Mutating a helical minibinder against a YqgE/AlgH family protein

A surface of loops and strands that mixes charged and nonpolar side chains poses a chemical problem: a binder must cover the oily patches while compensating any polar group it strips of water. Here that surface belonged to a YqgE/AlgH family protein from a Planctomycetota bacterium, and the binder had 94 residues. All structures and binding effects below were computed, not measured.

Target sequence: MGGAGLKIIGVLEAPHPFFFCCRCTGWYPSPGRAWRGSAVMIFLDPGTLLIASPGMLDPNFMHTVAMVGHHDGEGAQGLVINRHKPGGMSLAGLEIQEGGPVGIGQHQLLHASEDFAHCSTLVVDGIWMAQEPGPVLEALESGHLSADSMRLFEGYSGWGAGQLEVELREKAWLVCEPAPQLVFGELRAAATWREALRLMGPAAEGLAHLPPDISWN

Starting binder: MSEEDEKARERRKARLRLRISNLERRLKHMYAFRQGIEDYFALFRDKDGNIDYSSLTPEEREGVRKAQRDKRTLEEMIRGHEEELEEAKRQLAE

This is the structural model for those sequences.
Amino acid sequence: MGGAGLKIIGVLEAPHPFFFCCRCTGWYPSPGRAWRGSAVMIFLDPGTLLIASPGMLDPNFMHTVAMVGHHDGEGAQGLVINRHKPGGMSLAGLEIQEGGPVGIGQHQLLHASEDFAHCSTLVVDGIWMAQEPGPVLEALESGHLSADSMRLFEGYSGWGAGQLEVELREKAWLVCEPAPQLVFGELRAAATWREALRLMGPAAEGLAHLPPDISWN
Amino acid sequence: MSEEDEKARERRKARLRLRISNLERRLKHMYAFRQGIEDYFALFRDKDGNIDYSSLTPEEREGVRKAQRDKRTLEEMIRGHEEELEEAKRQLAE
């Protein structure tokens, strides 16, 4: 847990040189001809986690942890990893999670097994996206893989061009390195969100322990 | 080749493909940022491509200096990423 703990890697105030302003968004404050590049964030890599700030009160994203699938100048896509469909809906023996409101009827299967690299795309170390889900589902049925190492999503979350960058600059999200233990963990909903904050370190951990409605955001 | 050797080979390839994909995406962003720096400099360049610092406000001079430092850092990062990308592509082809 020590060296493997989550780290804040995309906070807009961070001094890391990879946090360049993305000129393709056009959202720069325009105070004349000033240069704003030194605080620029770089587009996020697949597998990066977005953790909703405690001040995020939009019911669609409050207490949300989303995994980035794609981020560029045309926008971003991700999967919410800590929400499940009401009523415990299942498919193929796997409980269905709500990845987001876009693409309802589309499914994505994540798994943790390197043995199925031949039918999967590596997202990050420890997380695979099944391109051909058949062999992976057969392994689940035969008991070779546990459902605990697999997650099935319906739909995905989307951000339009420049939208995620604005939300990051406004500190609506904390940015965290990939964490397979959160994607495949047993925690759910707000518990996953609190654990993500705890793992990011003392400053973020304090936010996870605040009582509701104290000096509300 | 044994089944285990084939699985190991496929895992190595998957890791190389991921590294290549990430490097290519990062470089695409870095190239766009480099162009943004050049577009910023173009606001102050005359017909000969020179920036006359005496004609800039103090704020504009500071902005140009910051952008010049960012450009130097960015070019080092680009060069390093390009070398890593070429190496990763070479390893994937083996």

Each round mutated the parent sequence, meaning the best design up to that point.

1. D5S removed a charge from helix 1 of the starting binder, which had no reliable pose from which to read contacts. For binding to the target, D5S was predicted to be neutral. The pose stayed uncertain, and the mutation was dropped.

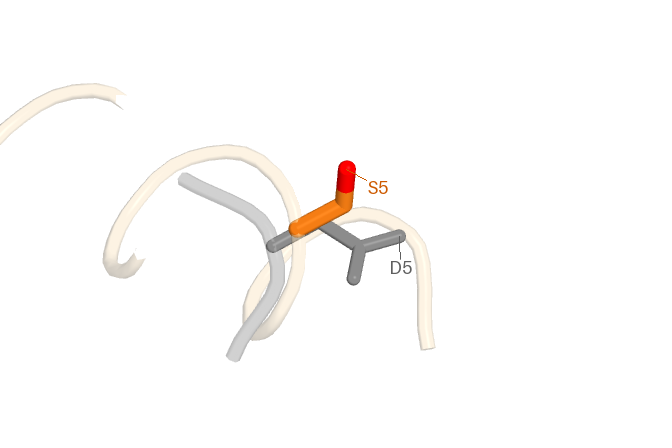
D5S, with the old side chain gray and the new one orange; target residues, blue in close-ups, were too distant to draw. These views use one predicted model apiece and draw its polar contacts as dashes; the discussion ignores those that don't recur across predictions.

2. K89R exchanged one positive side chain for another in helix 2, again without known contacts. Predicted affinity after K89R: unchanged. The binder still could not be placed, and Lys89 stayed.

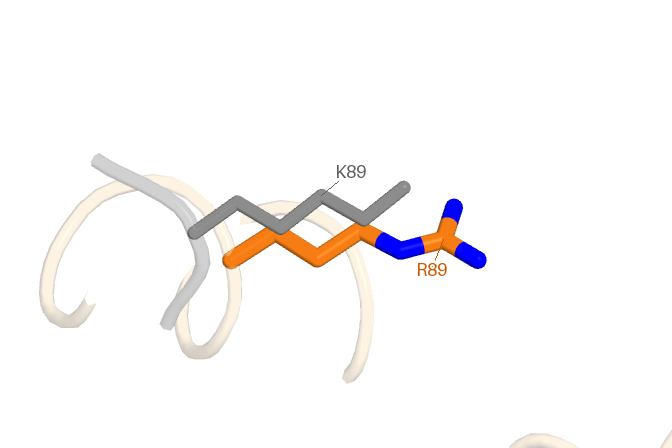
K89R, with no target residue near enough to draw.

3. R11V+G36E altered two helix 1 positions in the same unplaced binder. Status of the pair: predicted affinity greatly improved over the parent sequence, which it replaced. A pose emerged with Val11 against target Glu114, while Glu36 found no stable partner. Valine may have fitted better, or replacing glycine may have steadied the helix; the round did not separate the two.

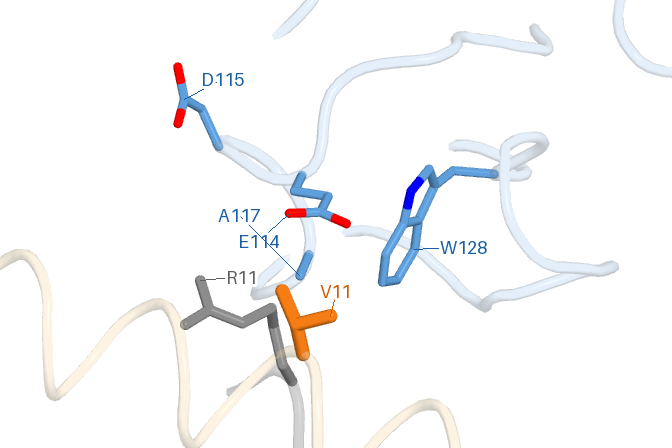
R11V beside target Glu114, Asp115, Ala117 and Trp128.

4. E10D+L18M+L74Y changed Glu10, which grazed target Ala117 and His118; Leu18, which rested on target Leu122 and Val123; and Leu74, which lacked a steady contact. For predicted binding, the combination was beneficial, and all three were kept. In a shifted pose, Met18 additionally reached target Val124, Asp10 kept the same light contacts, and Tyr74 brushed target Arg23. Methionine's longer reach along this nonpolar strand plausibly helped, though it was not tested alone.

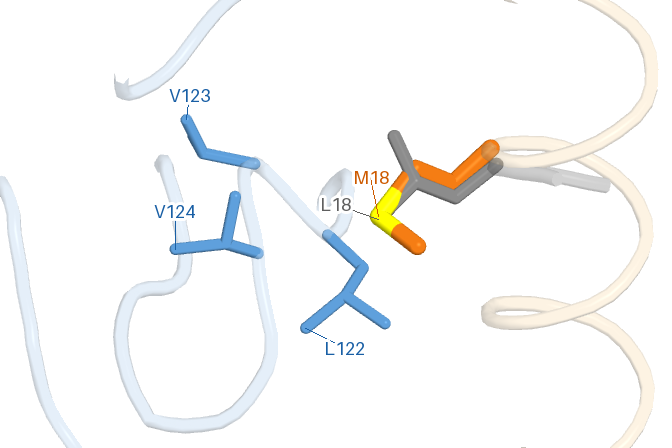
L18M beside target Leu122, Val123 and Val124.

5. E60Y replaced a helix 2 glutamate that just reached target Pro31. Modelled affinity afterward: unchanged. Tyr60 lay against target Pro29, Ser30 and Pro31 and hydrogen-bonded to the Ser30 backbone. The added contacts did not explain the flat result, and Glu60 stayed.

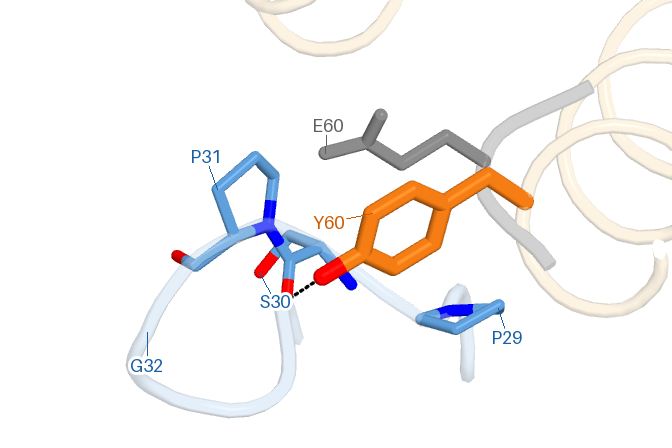
E60Y beside target Pro29, Ser30, Pro31 and Gly32.

6. V11T+I37R changed Val11, then against target Glu114 and Trp128, and Ile37, which grazed target Tyr28. Status of the pair: predicted affinity diminished versus the parent sequence. Arg37 hydrogen-bonded to Tyr28, but Thr11 lost Trp128, and binder Lys7 lost its packing with Glu114. Partly burying more polar groups may have cost more than the new bond repaid. Neither was kept.

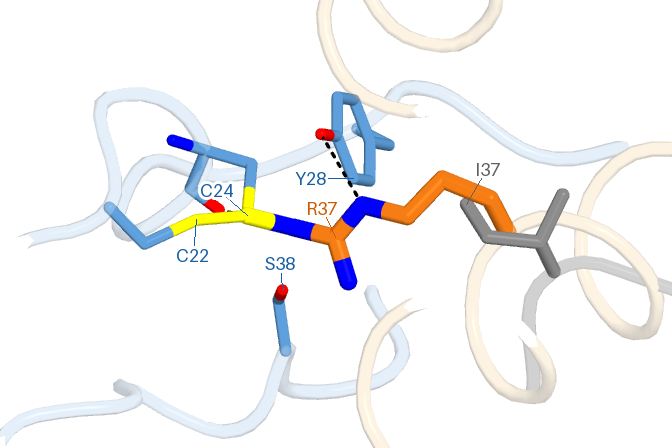
I37R beside target Cys22, Cys24, Tyr28 and Ser38.

7. A14V+R25Y+E36G changed Ala14, seated on target Trp128; Arg25, salt-bridged to target Asp45; and Glu36, which skimmed target Arg36 and Ala39. For predicted binding, the set was severely detrimental and was discarded. No reliable pose remained. Crowding at position 14, loss of the charge pair or a helix loosened by glycine could each have contributed.

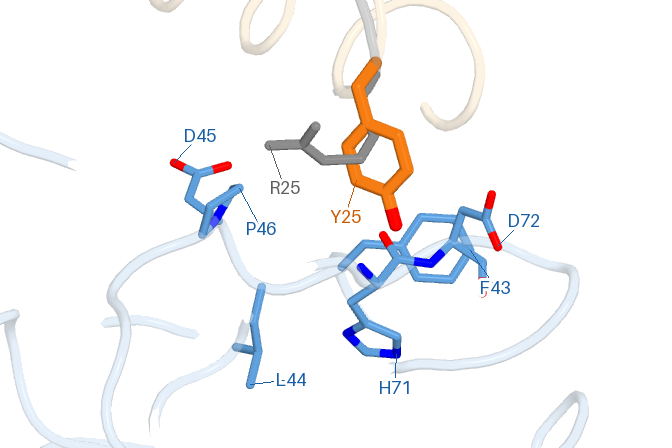
R25Y laid onto the earlier pose, with target residues including Phe43, Asp45 and Asp72.

8. R26Y replaced the other arginine salt-bridged to target Asp45. Computed affinity after R26Y: reduced. Tyr26 still hydrogen-bonded to Asp45, while binder Met18 lost target Val124. A neutral hydroxyl was probably a poorer partner for the carboxylate than a positive charge. Arg26 stayed.

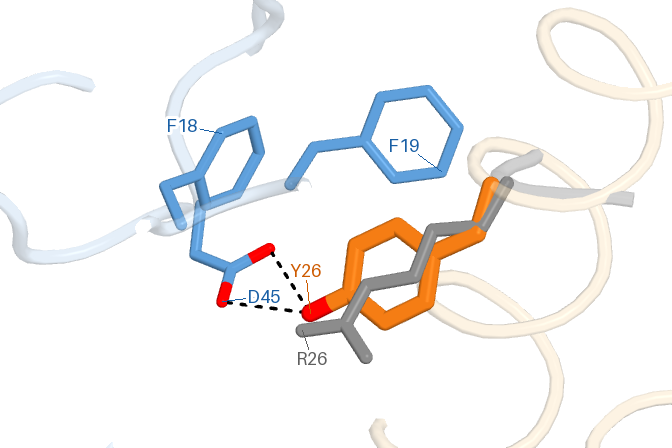
R26Y beside target Phe18, Phe19 and Asp45.

9. Y74I removed a ring that lightly touched target Arg23. Status of Y74I: predicted affinity retained. Ile74 made no lasting contact, suggesting that this position contributed little in that pose. The parent sequence kept Tyr74.

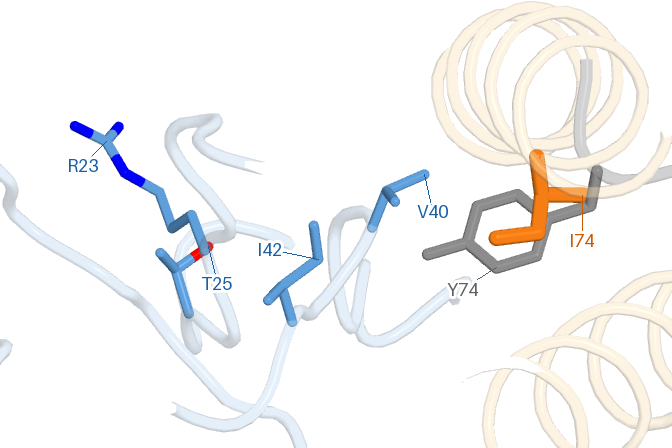
Y74I beside target Arg23, Thr25, Val40 and Ile42.

10. N22V+E60D+K66I changed Asn22, against target Asp45; Glu60, near target Pro31; and Lys66, which lay on target Tyr28 and hydrogen-bonded to the Thr25 backbone. For modelled binding, the set was detrimental and was dropped. The binder shifted, bringing Val22 to target Pro46, Asp60 to the target Gly32 backbone and Ile66 to target Trp35. Losing the lysine's contacts and the bridge from binder Arg25 to Asp45 may have outweighed these gains.

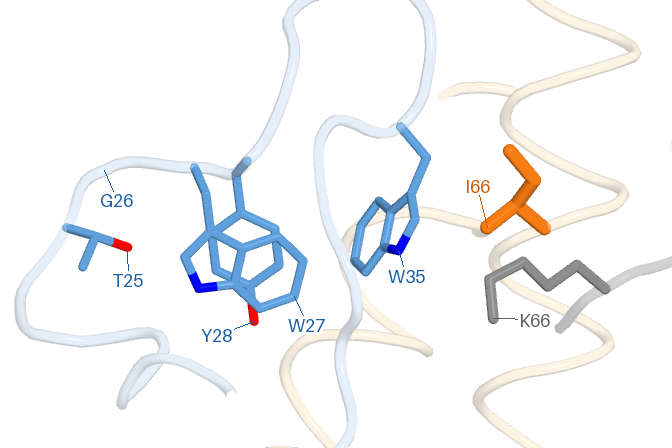
K66I with target residues including Thr25, Tyr28 and Trp35.

11. K7D+K66F replaced Lys7, which contacted target Glu114 and salt-bridged to Asp115, and Lys66, the partner of target Thr25 and Tyr28. Predicted affinity after the pair: reduced. In an altered pose, Asp7 sat near the like-charged Asp115, Phe66 only grazed target Trp35, and binder Tyr40 lost its Tyr28 contact and its bond to target Pro29. Repulsion and a disturbed grip on the loop were both plausible causes. Both lysines stayed.

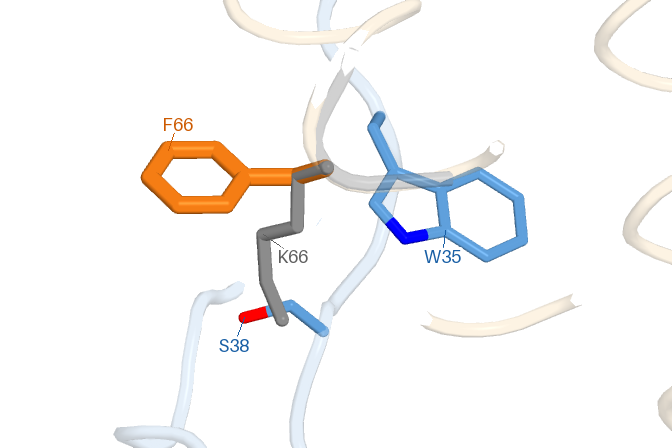
K66F beside target Trp35 and Ser38, with the old binder laid onto the new pose.

12. H29M replaced a histidine that rested on target Phe43 and hydrogen-bonded to the target Met41 backbone. For binding, H29M was predicted to be beneficial, and it entered the parent sequence. The pose adjusted so that Met29 met target Phe43 and Asp72, while binder Arg26 and Met30 also closed on Phe43. A flexible nonpolar chain apparently allowed packing around this ring that was worth more than the hydrogen bond.

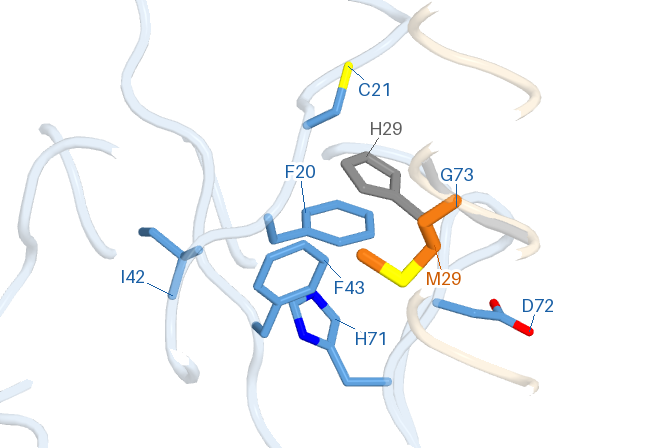
H29M with target residues including Phe43 and Asp72, the old binder laid onto the new pose.

13. V11A+A14I+I37S changed residues lying against target Glu114, Trp128 and Tyr28, respectively. Status of the set: predicted affinity sharply diminished, so none was kept. Ala11 scarcely reached Glu114, Ile14 met target Leu122 and Trp128, Ser37 moved to target Trp35, and binder Lys7 lost its salt bridge. Bulk at position 14 may have displaced the helix, consistent with round 7, though neither round isolated it.

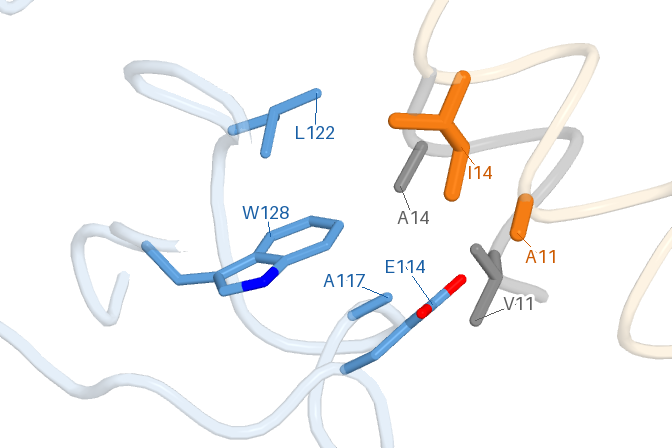
A14I and V11A beside target Glu114, Ala117, Leu122 and Trp128.

14. M29P+G63N+D70E changed Met29, on target Phe43 and Asp72; Gly63, which skimmed target Tyr28, Pro29 and Trp35; and Asp70, hydrogen-bonded to Tyr28. Expected affinity afterward: reduced. The pose moved, Asn63 and Glu70 settled on Trp35, and the new proline kept Phe43 while binder Arg26 and Met30 lost it. Proline, lacking a backbone NH, may have distorted the helix. All three were discarded.

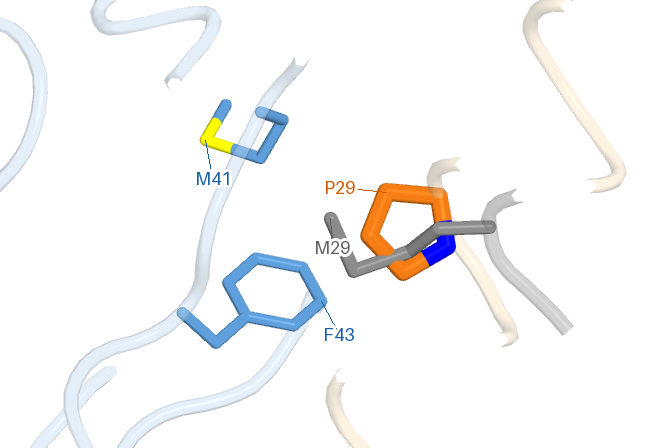
M29P beside target Met41 and Phe43, with the old binder laid onto the new pose.

15. I37V shortened a side chain lying against target Tyr28. Status of I37V: modelled affinity retained from the parent sequence. Val37 only brushed the ring, so the missing carbon seemed to matter little. Ile37 stayed.

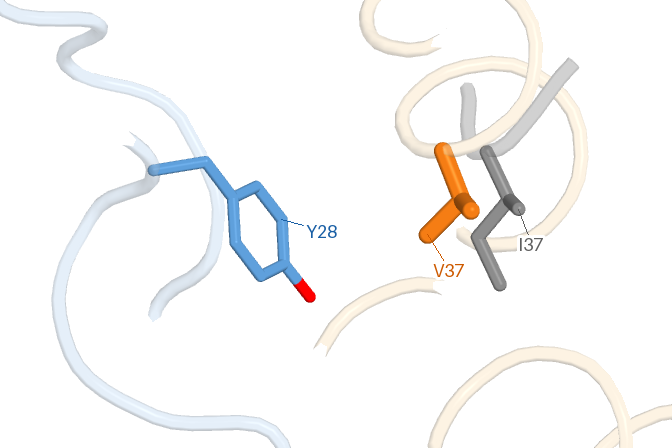
I37V beside target Tyr28.

The best design came from round 12 and carried E10D+R11V+L18M+H29M+G36E+L74Y. It had a confidently modelled interface and was predicted to bind far better than the start.

Final binder: MSEEDEKARDVRKARLRMRISNLERRLKMMYAFRQEIEDYFALFRDKDGNIDYSSLTPEEREGVRKAQRDKRTYEEMIRGHEEELEEAKRQLAE

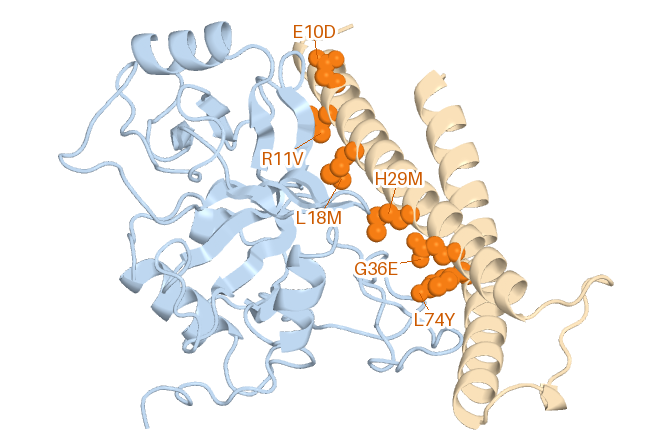
The final complex, with the target pale blue, the binder pale orange and side chains differing from the start as orange spheres.

The predictions favored positive charges along helix 1 facing the target's acids: Lys7 to Asp115, Arg15 to Glu114 and Asp125, and Arg25 and Arg26 to Asp45. Between them, the favored binder had compact Val11 and Ala14 near target Glu114 and Trp128, and flexible, nonpolar Met18 and Met29 on target Leu122 and Phe43. Single mutations supported Arg26 and Met29 most directly. Binder Phe33, Ile37, Tyr40, Lys66 and Asp70 surrounded target Tyr28 with packing and hydrogen bonds, while positions 60 and 74 seemed tolerant. The predictions disfavored removing the charge at 26 and, on evidence from combined mutations only, an acid at 7, bulk at 14, proline at 29 or a hydrophobic replacement for Lys66.